Client: How does a small helical binder hold a site that mixes oily side chains, aromatic rings and charges of both signs? The target is a DUF4878 domain-containing protein from Myxococcia, possibly just one domain of it, and the minibinder has 69 residues.

The target sequence is: MTKLSRRLGFRSLRAALVLAVASCTFGCASGEIRLGDPFDRKLTLSEAQHRYTVLVRWSQFQKAKSFVAKDDRSAYLMQMKALEDARFTDYESEPIELDEKKEKATIHVTYTLYTPSVPYEVEVTEIQEWTRDGLGNNWHVHSTFDGLPQLAAN

The starting binder is: SIVEEIIKILKEKIEFYEALDEFVFYYQLYFGNGENQEFLSELRKFILKIISRISRIIPILERYLKRQQ

Folding the sequences together gives this model.
Amino acid sequence: MTKLSRRLGFRSLRAALVLAVASCTFGCASGEIRLGDPFDRKLTLSEAQHRYTVLVRWSQFQKAKSFVAKDDRSAYLMQMKALEDARFTDYESEPIELDEKKEKATIHVTYTLYTPSVPYEVEVTEIQEWTRDGLGNNWHVHSTFDGLPQLAAN
Amino acid sequence: SIVEEIIKILKEKIEFYEALDEFVFYYQLYFGNGENQEFLSELRKFILKIISRISRIIPILERYLKRQQ
């Protein structure tokens, strides 16, 4: 097991990993190590937005719904039915900017995808409206898409 | 077959690069600063490009394999 052919494919990956670790070590050595405050609203939003977006990128919509407010989950899954056959090949998220009260953020994420009925790559944009619940750092998303009718037209 | 083995290898590469992207994301989140922030963002873009390339190749090979059956 230790000498499988897939080990050859990891040689260039190991070099990239070593470079990434070396760069991170250099940054830590020259700067302050910053641990996230669990009440840091931008940090918790950044983590929630990343986790949600990765789930969408990999078509795990049932898991992604846990970031959607309970009252909106049925509507969310109905919206995502248009994407059930989609293969996502790429995504790009704009930077996160909180409002002045640090209670809301709107983030556009552009996905590149194709479907059996639209067999060429198209871009669709998700408009992610994030809101913070109450006193905690629990973030919920309201998701809408531009471009979904184009997928259904064929 | 050789094509099935290639597809398996490519899926394993996706898993590795996904883990690498997660590591860089969390490193940037907790240890990012003005000195390394741009580098970490560019590193993530590079990793995501690799994943995107593999994501485009796999369905081509899967269609080829299906036609051979």
């Amino acid at each position: 097991m230790t000498k499988l052919s897939r080990r050859l494919g990891f040689r260039s990956l190991r070099a990239a990993l070593v470079l990434a670790v070396a760069s991170c070590t250099f940054g830590c050595a020259s700067g302050e190590i910053r641990l996230g405050d669990p009440f840091d609203r931008k940090l918790t939003l950044s983590e929630a937005q990343h986790r949600y977006t990765v789930l969408v990128r990999w078509s795990q919509f049932q898991k992604a719904k846990s970031f959607v407010a309970k009252d909106d989950r049925s509507a969310y899954l109905m919206q995502m039915k248009a994407l059930e056959d989609a293969r996502f090949t790429d995504y790009e998220s704009e930077p996160i900017e909180l409002d002045e009260k640090k209670e809301k953020a709107t983030i556009h994420v552009t996905y590149t995808l194709y479907t059996p009925s639209v067999p060429y790559e198209v871009e669709v944009t998700e408009i992610q409206e994030w809101t913070r619940d109450g006193l905690g750092n629990n973030w919920h998303v309201h998701s809408t898409f531009d471009g979904l009718p184009q997928l259904a037209a064929n | 077959s050789i094509v099935e083995e290639i597809i398996k290898i490519l899926k394993e590469k996706i898993e590795f690069y996904e883990a690498l992207d997660e590591f860089v994301f969390y490193y940037q989140l907790y240890f990012g600063n003005g000195e390394n922030q741009e580098f970490l963002s560019e590193l993530r873009k590079f990793i995501l490009k690799i994943i995107s390339r593999i994501s485009r190749i796999i369905p081509i090979l899967e269609r080829y394999l299906k036609r051979q059956q």

Consultant: It has to cover the nonpolar surface while finding partners for the polar groups it takes out of water. Every structure and outcome here comes from comparing computed models, not from measurement.

In the starting model, the binder's first helix sets Ile14 and Glu18 against target Trp58, then Glu22, Phe25 and Tyr26 around target His50 and Glu47. Its second helix lies across target Thr89, Asp90 and Tyr91. This binder is the initial incumbent, the best design so far, on which each new design is built and against which it is judged.

Client: What happens with aspartate in place of Glu18?

Consultant: It is predicted to weaken binding greatly. Glu18 both hydrogen-bonds to target Trp58 and rests against it. Aspartate only grazes target Val54 and Trp58, and the binder shifts. The charge is the same, so the likely problem is reach: aspartate is one methylene shorter.

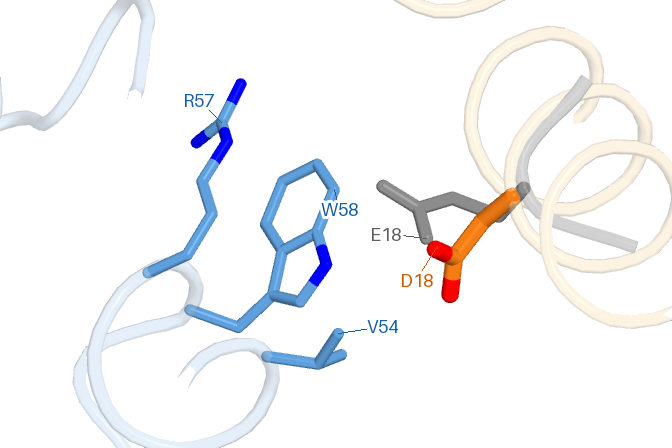
Aspartate in place of Glu18 near target Val54, Arg57 and Trp58, with the old side chain gray, the new one orange and target residues blue. Each close-up shows one of several predicted models, with close polar atoms joined by dashes; a bond that most other predictions lack is treated as absent in the text.

Client: And isoleucine in place of Tyr27?

Consultant: That design comes out far behind in the prediction. The tyrosine lies against target Cys24 and Cys28, whereas isoleucine meets target Thr25. Binder Tyr26 gains a hydrogen bond to target Arg51, but this apparently cannot make up for the surface the ring covers.

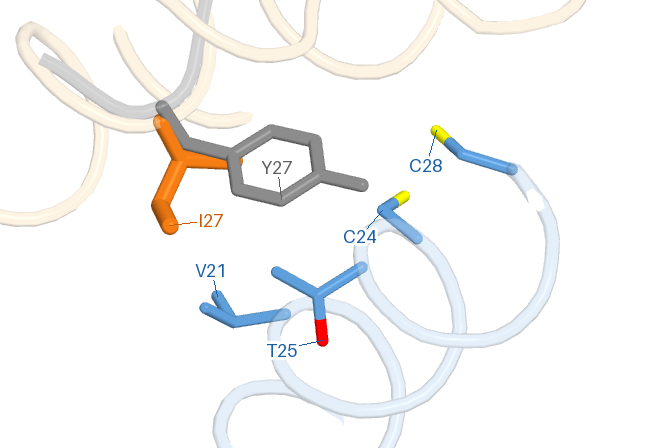
Isoleucine in place of Tyr27, beside target Val21, Cys24, Thr25 and Cys28.

Client: What about aspartate in place of Glu12, together with leucine in place of Phe31?

Consultant: The pair is expected to reduce affinity sharply. In the incumbent, Glu12 has no consistent partner, while Phe31, at the end of the first helix, leans on target Ile33. The altered binder cannot be placed reliably, so its contacts are unknown. Losing the ring may matter, but the two substitutions cannot be separated.

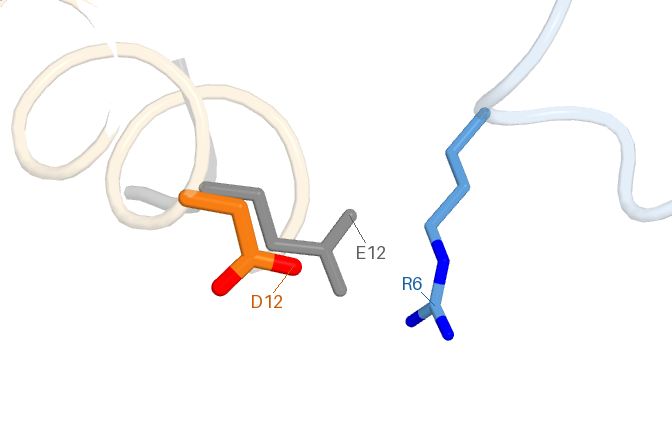
Aspartate in place of Glu12, overlaid on the incumbent's pose near target Arg6.

Client: Suppose aspartate in place of Glu18 comes with arginine in place of Tyr30.

Consultant: This is predicted to be highly damaging. Tyr30 normally covers target Gly36 and Leu43, an uncharged patch that seems a poor home for arginine. No dependable arrangement of the complex emerges. Since the aspartate is costly alone, the arginine's share is unknown.

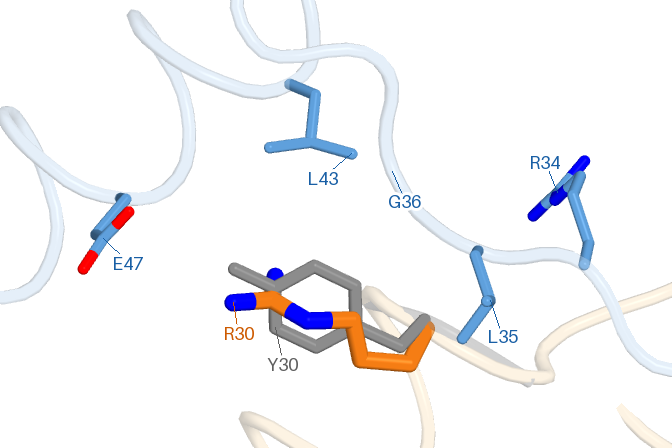
Arginine in place of Tyr30, overlaid on the incumbent's pose near target Arg34, Leu35, Gly36, Leu43 and Glu47.

Client: In the second helix, how do glutamine in place of Phe39 and leucine in place of Arg44 fare?

Consultant: Together they come out far behind in the prediction. Phe39 has no stable target contact in the incumbent, and Arg44 only brushes target His50 and Tyr91. The new design's position is uncertain, and those sparse contacts do not explain so large a loss.

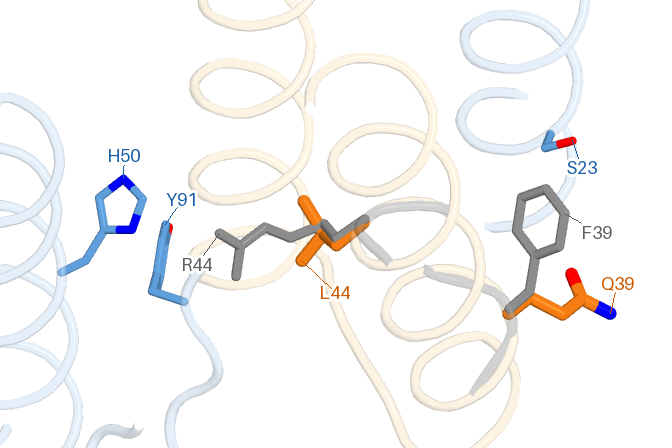
Leucine in place of Arg44 and glutamine in place of Phe39, overlaid on the incumbent's pose near target Ser23, His50 and Tyr91.

Client: What does glycine in place of Leu40 do?

Consultant: A large reduction in affinity is expected. The leucine lightly touches target Cys24, and glycine keeps no regular contact. Little direct interaction is lost, so the cause may lie within the binder: glycine's flexible backbone tends to destabilize helices.

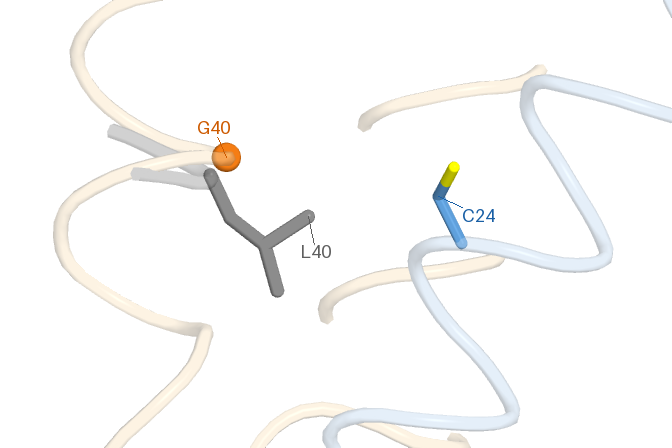
Glycine in place of Leu40, near target Cys24.

Client: And leucine in place of Lys13, in the first helix?

Consultant: Binding is predicted to weaken severely. Lys13 has no settled partner on the target, and with leucine the model finds no convincing placement for the binder. The contacts offer no explanation.

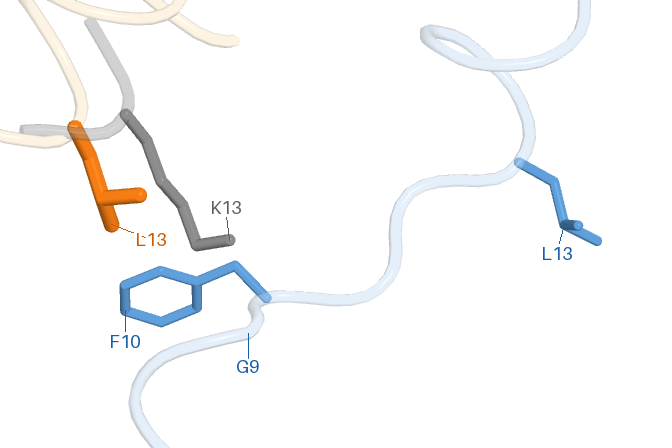
Leucine in place of Lys13, with target Gly9, Phe10 and Leu13.

Client: How about glutamine in place of Tyr30?

Consultant: That substitution is predicted to be very damaging. The ring that covers target Gly36 and Leu43 is gone, and where the binder sits becomes unclear. Glutamine here and arginine earlier are both flexible and polar, which suggests that this patch prefers a broad, largely nonpolar face.

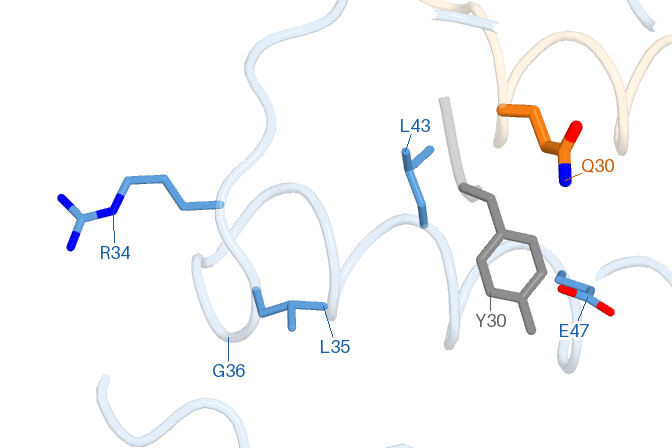
Glutamine in place of Tyr30, with target Arg34, Leu35, Gly36, Leu43 and Glu47.

Client: What follows from valine in place of Arg56?

Consultant: It is expected to reduce affinity greatly. From the second helix, Arg56 lies along target Thr89 and Glu121 and forms a salt bridge with the glutamate. The valine design has no trustworthy pose to inspect, but a short, neutral side chain can supply neither that reach nor that charge, which plausibly accounts for the loss.

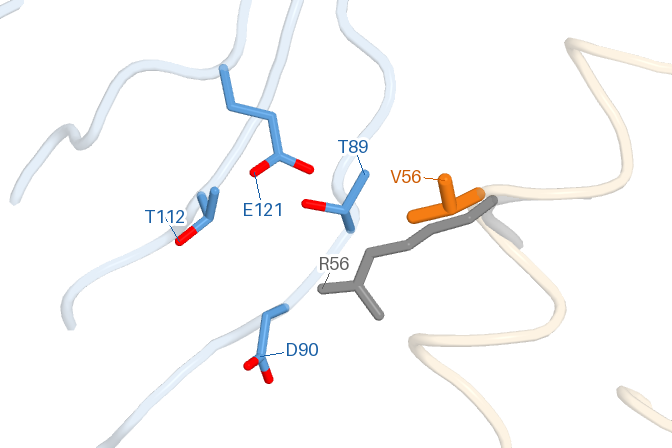
Valine in place of Arg56, with target Thr89, Asp90, Thr112 and Glu121.

Client: Take tyrosine in place of Ile14 with lysine in place of Phe16.

Consultant: In the prediction, this design falls far behind. Ile14 nestles against target Trp58 in the incumbent, while Phe16 has no consistent contact. The new complex is too uncertain to read. Tyrosine might crowd the tryptophan, or lysine might disturb a nonpolar surface, but neither can be singled out.

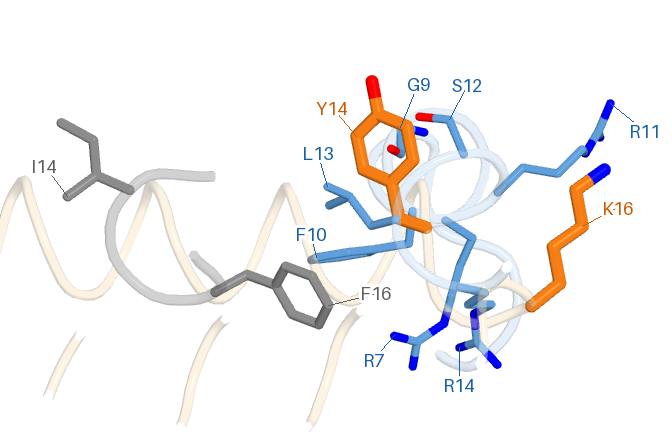
Tyrosine in place of Ile14 and lysine in place of Phe16, overlaid on the incumbent's pose near target Arg7, Phe10, Arg11, Leu13 and Arg14.

Client: What if aspartate in place of Glu18 is paired with valine in place of Phe31?

Consultant: The combination is predicted to weaken binding by a wide margin. It shortens the side chains that meet target Trp58 and Ile33, and leaves the binder's placement unresolved. The aspartate could be enough to cause this, so it says little about position 31.

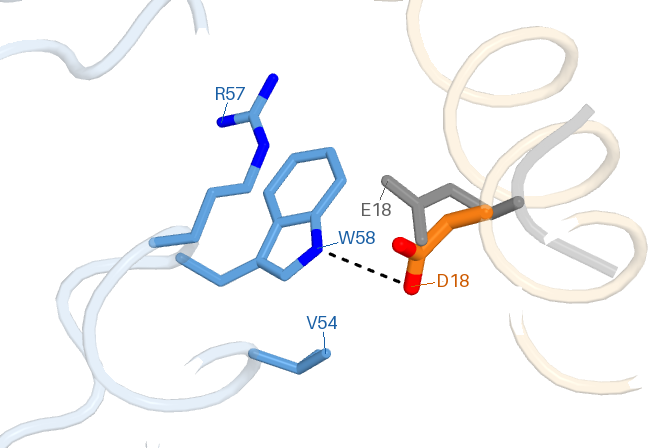
Aspartate in place of Glu18, with target Val54, Arg57 and Trp58.

Client: And tyrosine in place of Asn33, plus asparagine in place of Arg56?

Consultant: These are predicted to be strongly damaging together. Asn33, in the binder's loop, only skims target Gly31, whereas Arg56 supplies the salt bridge to target Glu121. No reliable new contacts can be assigned. Asparagine, like valine, is short and uncharged, which fits the earlier loss, though the tyrosine may contribute.

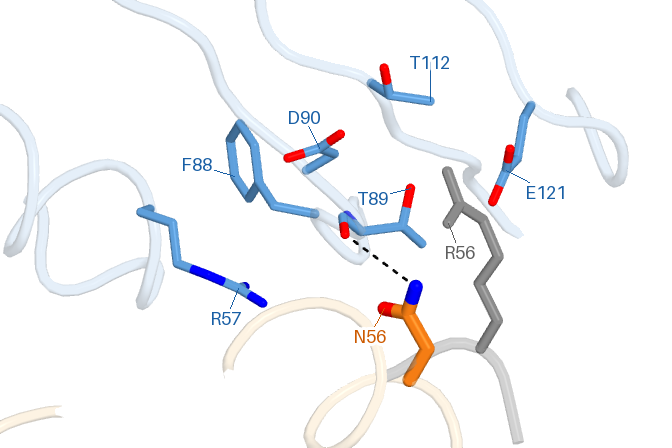
Asparagine in place of Arg56, with target Arg57, Phe88, Thr89, Asp90, Thr112 and Glu121.

Client: How does tryptophan in place of Tyr27 do alongside leucine in place of Arg56?

Consultant: The expected result is much reduced affinity. The ring beside target Cys24 and Cys28 grows, the positive charge facing target Glu121 disappears, and the model cannot settle on a binding position. Losing the arginine is again a plausible cause, so the tryptophan cannot be judged separately.

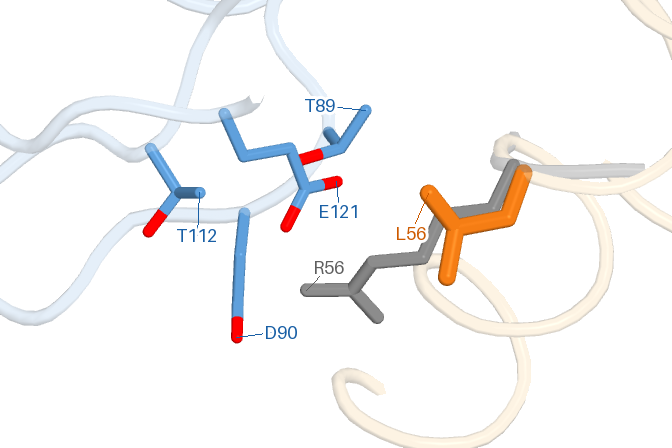
Leucine in place of Arg56, overlaid on the incumbent's pose near target Thr89, Asp90, Thr112 and Glu121.

Client: What about valine in place of Ser55?

Consultant: It is predicted to strengthen binding, and this design replaces the starting binder as the incumbent. Serine hydrogen-bonds to target Arg57 and touches target Thr89. Valine gives up that bond but fits against target Trp58, Arg87 and Thr89. The binder shifts, and its Arg56 gains a hydrogen bond to target Thr89. Covering the tryptophan and the carbon portions of nearby polar side chains seems to be worth more than the serine's bond.

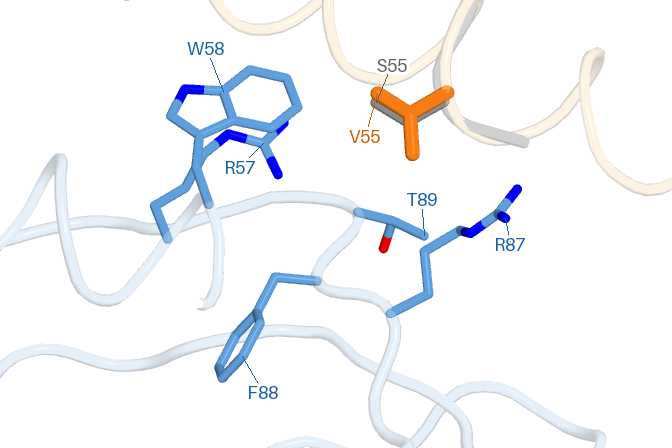
Valine in place of Ser55 among target Arg57, Trp58, Arg87, Phe88 and Thr89, with the earlier binder overlaid on the new pose.

Client: With Val55 carried forward, what does glutamine in place of Glu62 do?

Consultant: It comes out far behind the new incumbent in the prediction. Glu62, on the second helix, forms a salt bridge with target Arg87, while glutamine finds no lasting partner. The binder moves, parting its Ser52 from target Asp90 and its Val55 from target Arg87, although its Phe23 picks up target Val21. Glutamine is about the size of glutamate, so charge is probably what matters.

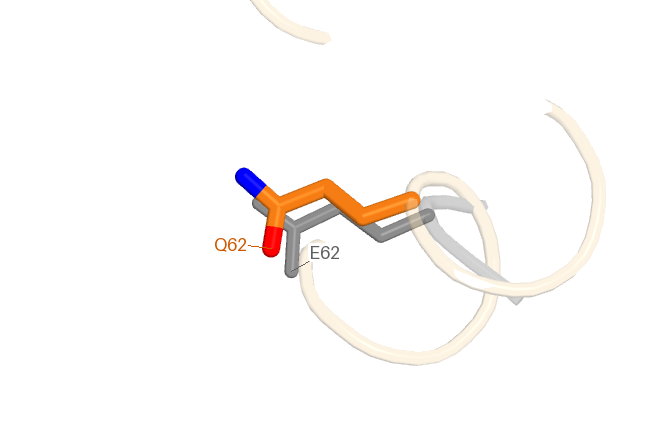
Glutamine in place of Glu62, with the earlier binder overlaid on the new pose and no target residue near enough to draw.

Client: And lysine in place of Arg44?

Consultant: This is predicted to weaken binding greatly. Arginine has glancing contact with target His50 and Tyr91; lysine keeps only the touch on the histidine, and the pose changes. Positive charge alone appears insufficient. Arginine's flat, hydrogen-bonding tip may matter, but such faint contacts leave the size of the effect unexplained.

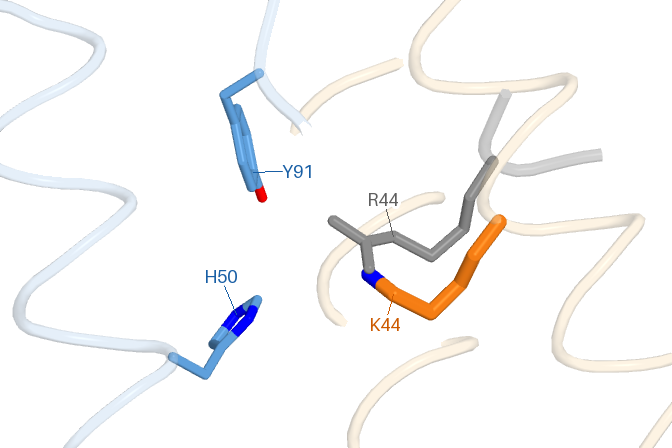
Lysine in place of Arg44, near target His50 and Tyr91.

Client: What happens with methionine in place of Phe25?

Consultant: It is expected to reduce affinity, though less drastically than the lysine. Phe25 spans target Glu47 and His50, while methionine holds only the histidine. As the binder shifts, its Leu29 gains target Ser46, but its Glu22 loses both hydrogen bond and packing with target His50, and its Val55 leaves target Arg87. The rigid ring may help keep its neighbors aligned.

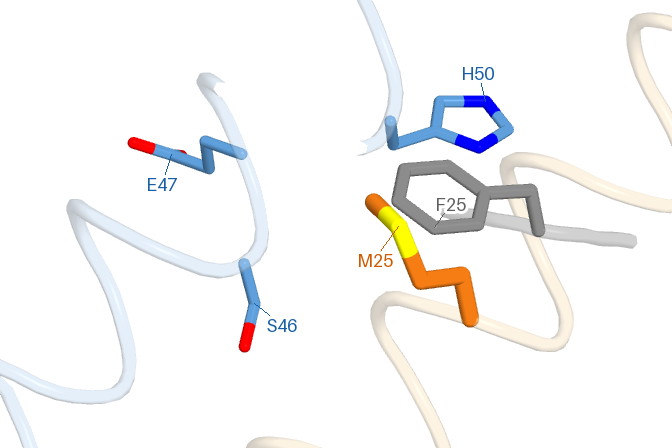
Methionine in place of Phe25, beside target Ser46, Glu47 and His50.

Client: How about tryptophan in place of Pro59 with histidine in place of Ile60?

Consultant: The pair is predicted to be advantageous, and both substitutions are kept. In the incumbent, Pro59 scarcely reaches target Arg87 and Tyr114, and Ile60 has no regular partner. Trp59 lies against target Arg87, Tyr114 and Thr115, while His60 hydrogen-bonds to that same tyrosine. Removing proline may also steady the second helix, but neither substitution can take the credit alone.

The pose adjusts too. Binder Phe23 meets target Val21 and binder Tyr30 regains target Gly36. Against that, binder Arg56 loses its hydrogen bond to target Thr89, and binder Lys13 approaches the similarly charged target Arg14.

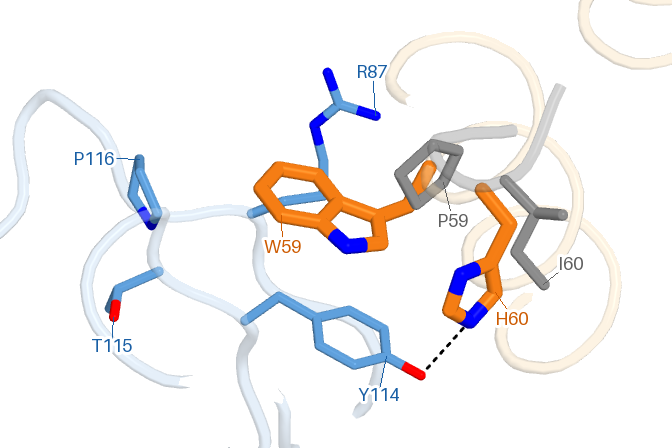
Tryptophan in place of Pro59 and histidine in place of Ile60 near target Arg87, Tyr114, Thr115 and Pro116, with the earlier binder overlaid on the new pose.

Client: Which design is best overall?

Consultant: The one carrying Val55, Trp59 and His60. It comes out far ahead of the starting binder in the prediction, and its interface is modelled with confidence, though whether it really binds is unknown.

Its sequence is: SIVEEIIKILKEKIEFYEALDEFVFYYQLYFGNGENQEFLSELRKFILKIISRIVRIIWHLERYLKRQQ

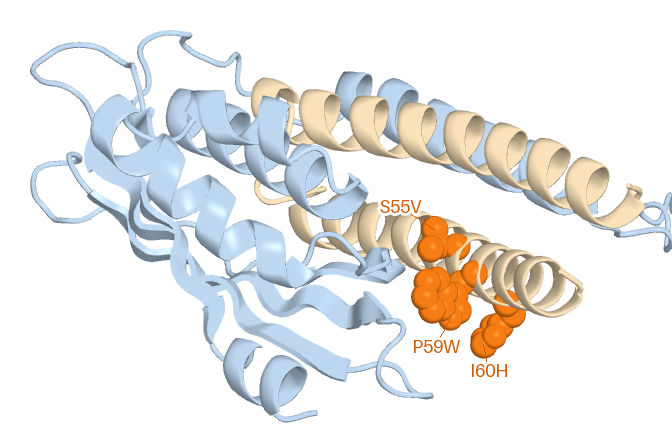
The whole final complex, with the target pale blue, the binder pale orange and the side chains that differ from the start as orange spheres.

Client: So what does this target want from a binder?

Consultant: On the first helix, the predictions favor a glutamate at 18, long enough to reach target Trp58, and aromatic rings at 25, 27 and 30, facing target His50, Cys28 and Leu43 respectively. Binder Glu22 and Tyr26 add hydrogen bonds, and Ile14 and Phe31 add nonpolar contact, although no design tests those individually.

On the second helix, they favor complementary charges, with Arg56 opposite target Glu121 and Glu62 opposite target Arg87. They also favor arginine at 44, which hydrogen-bonds to target Tyr91 in the final model, a compact nonpolar side chain at 55, and the pairing of a large ring at 59 with a hydrogen-bonding group at 60 around target Tyr114.

They argue against shortening Glu18, neutralizing either salt bridge, trading the rings at 25, 27 and 30 for nonaromatic side chains, or introducing glycine at 40 or leucine at 13. Even substitutions that preserve charge can carry a large predicted cost here, so length and shape deserve as much attention as charge.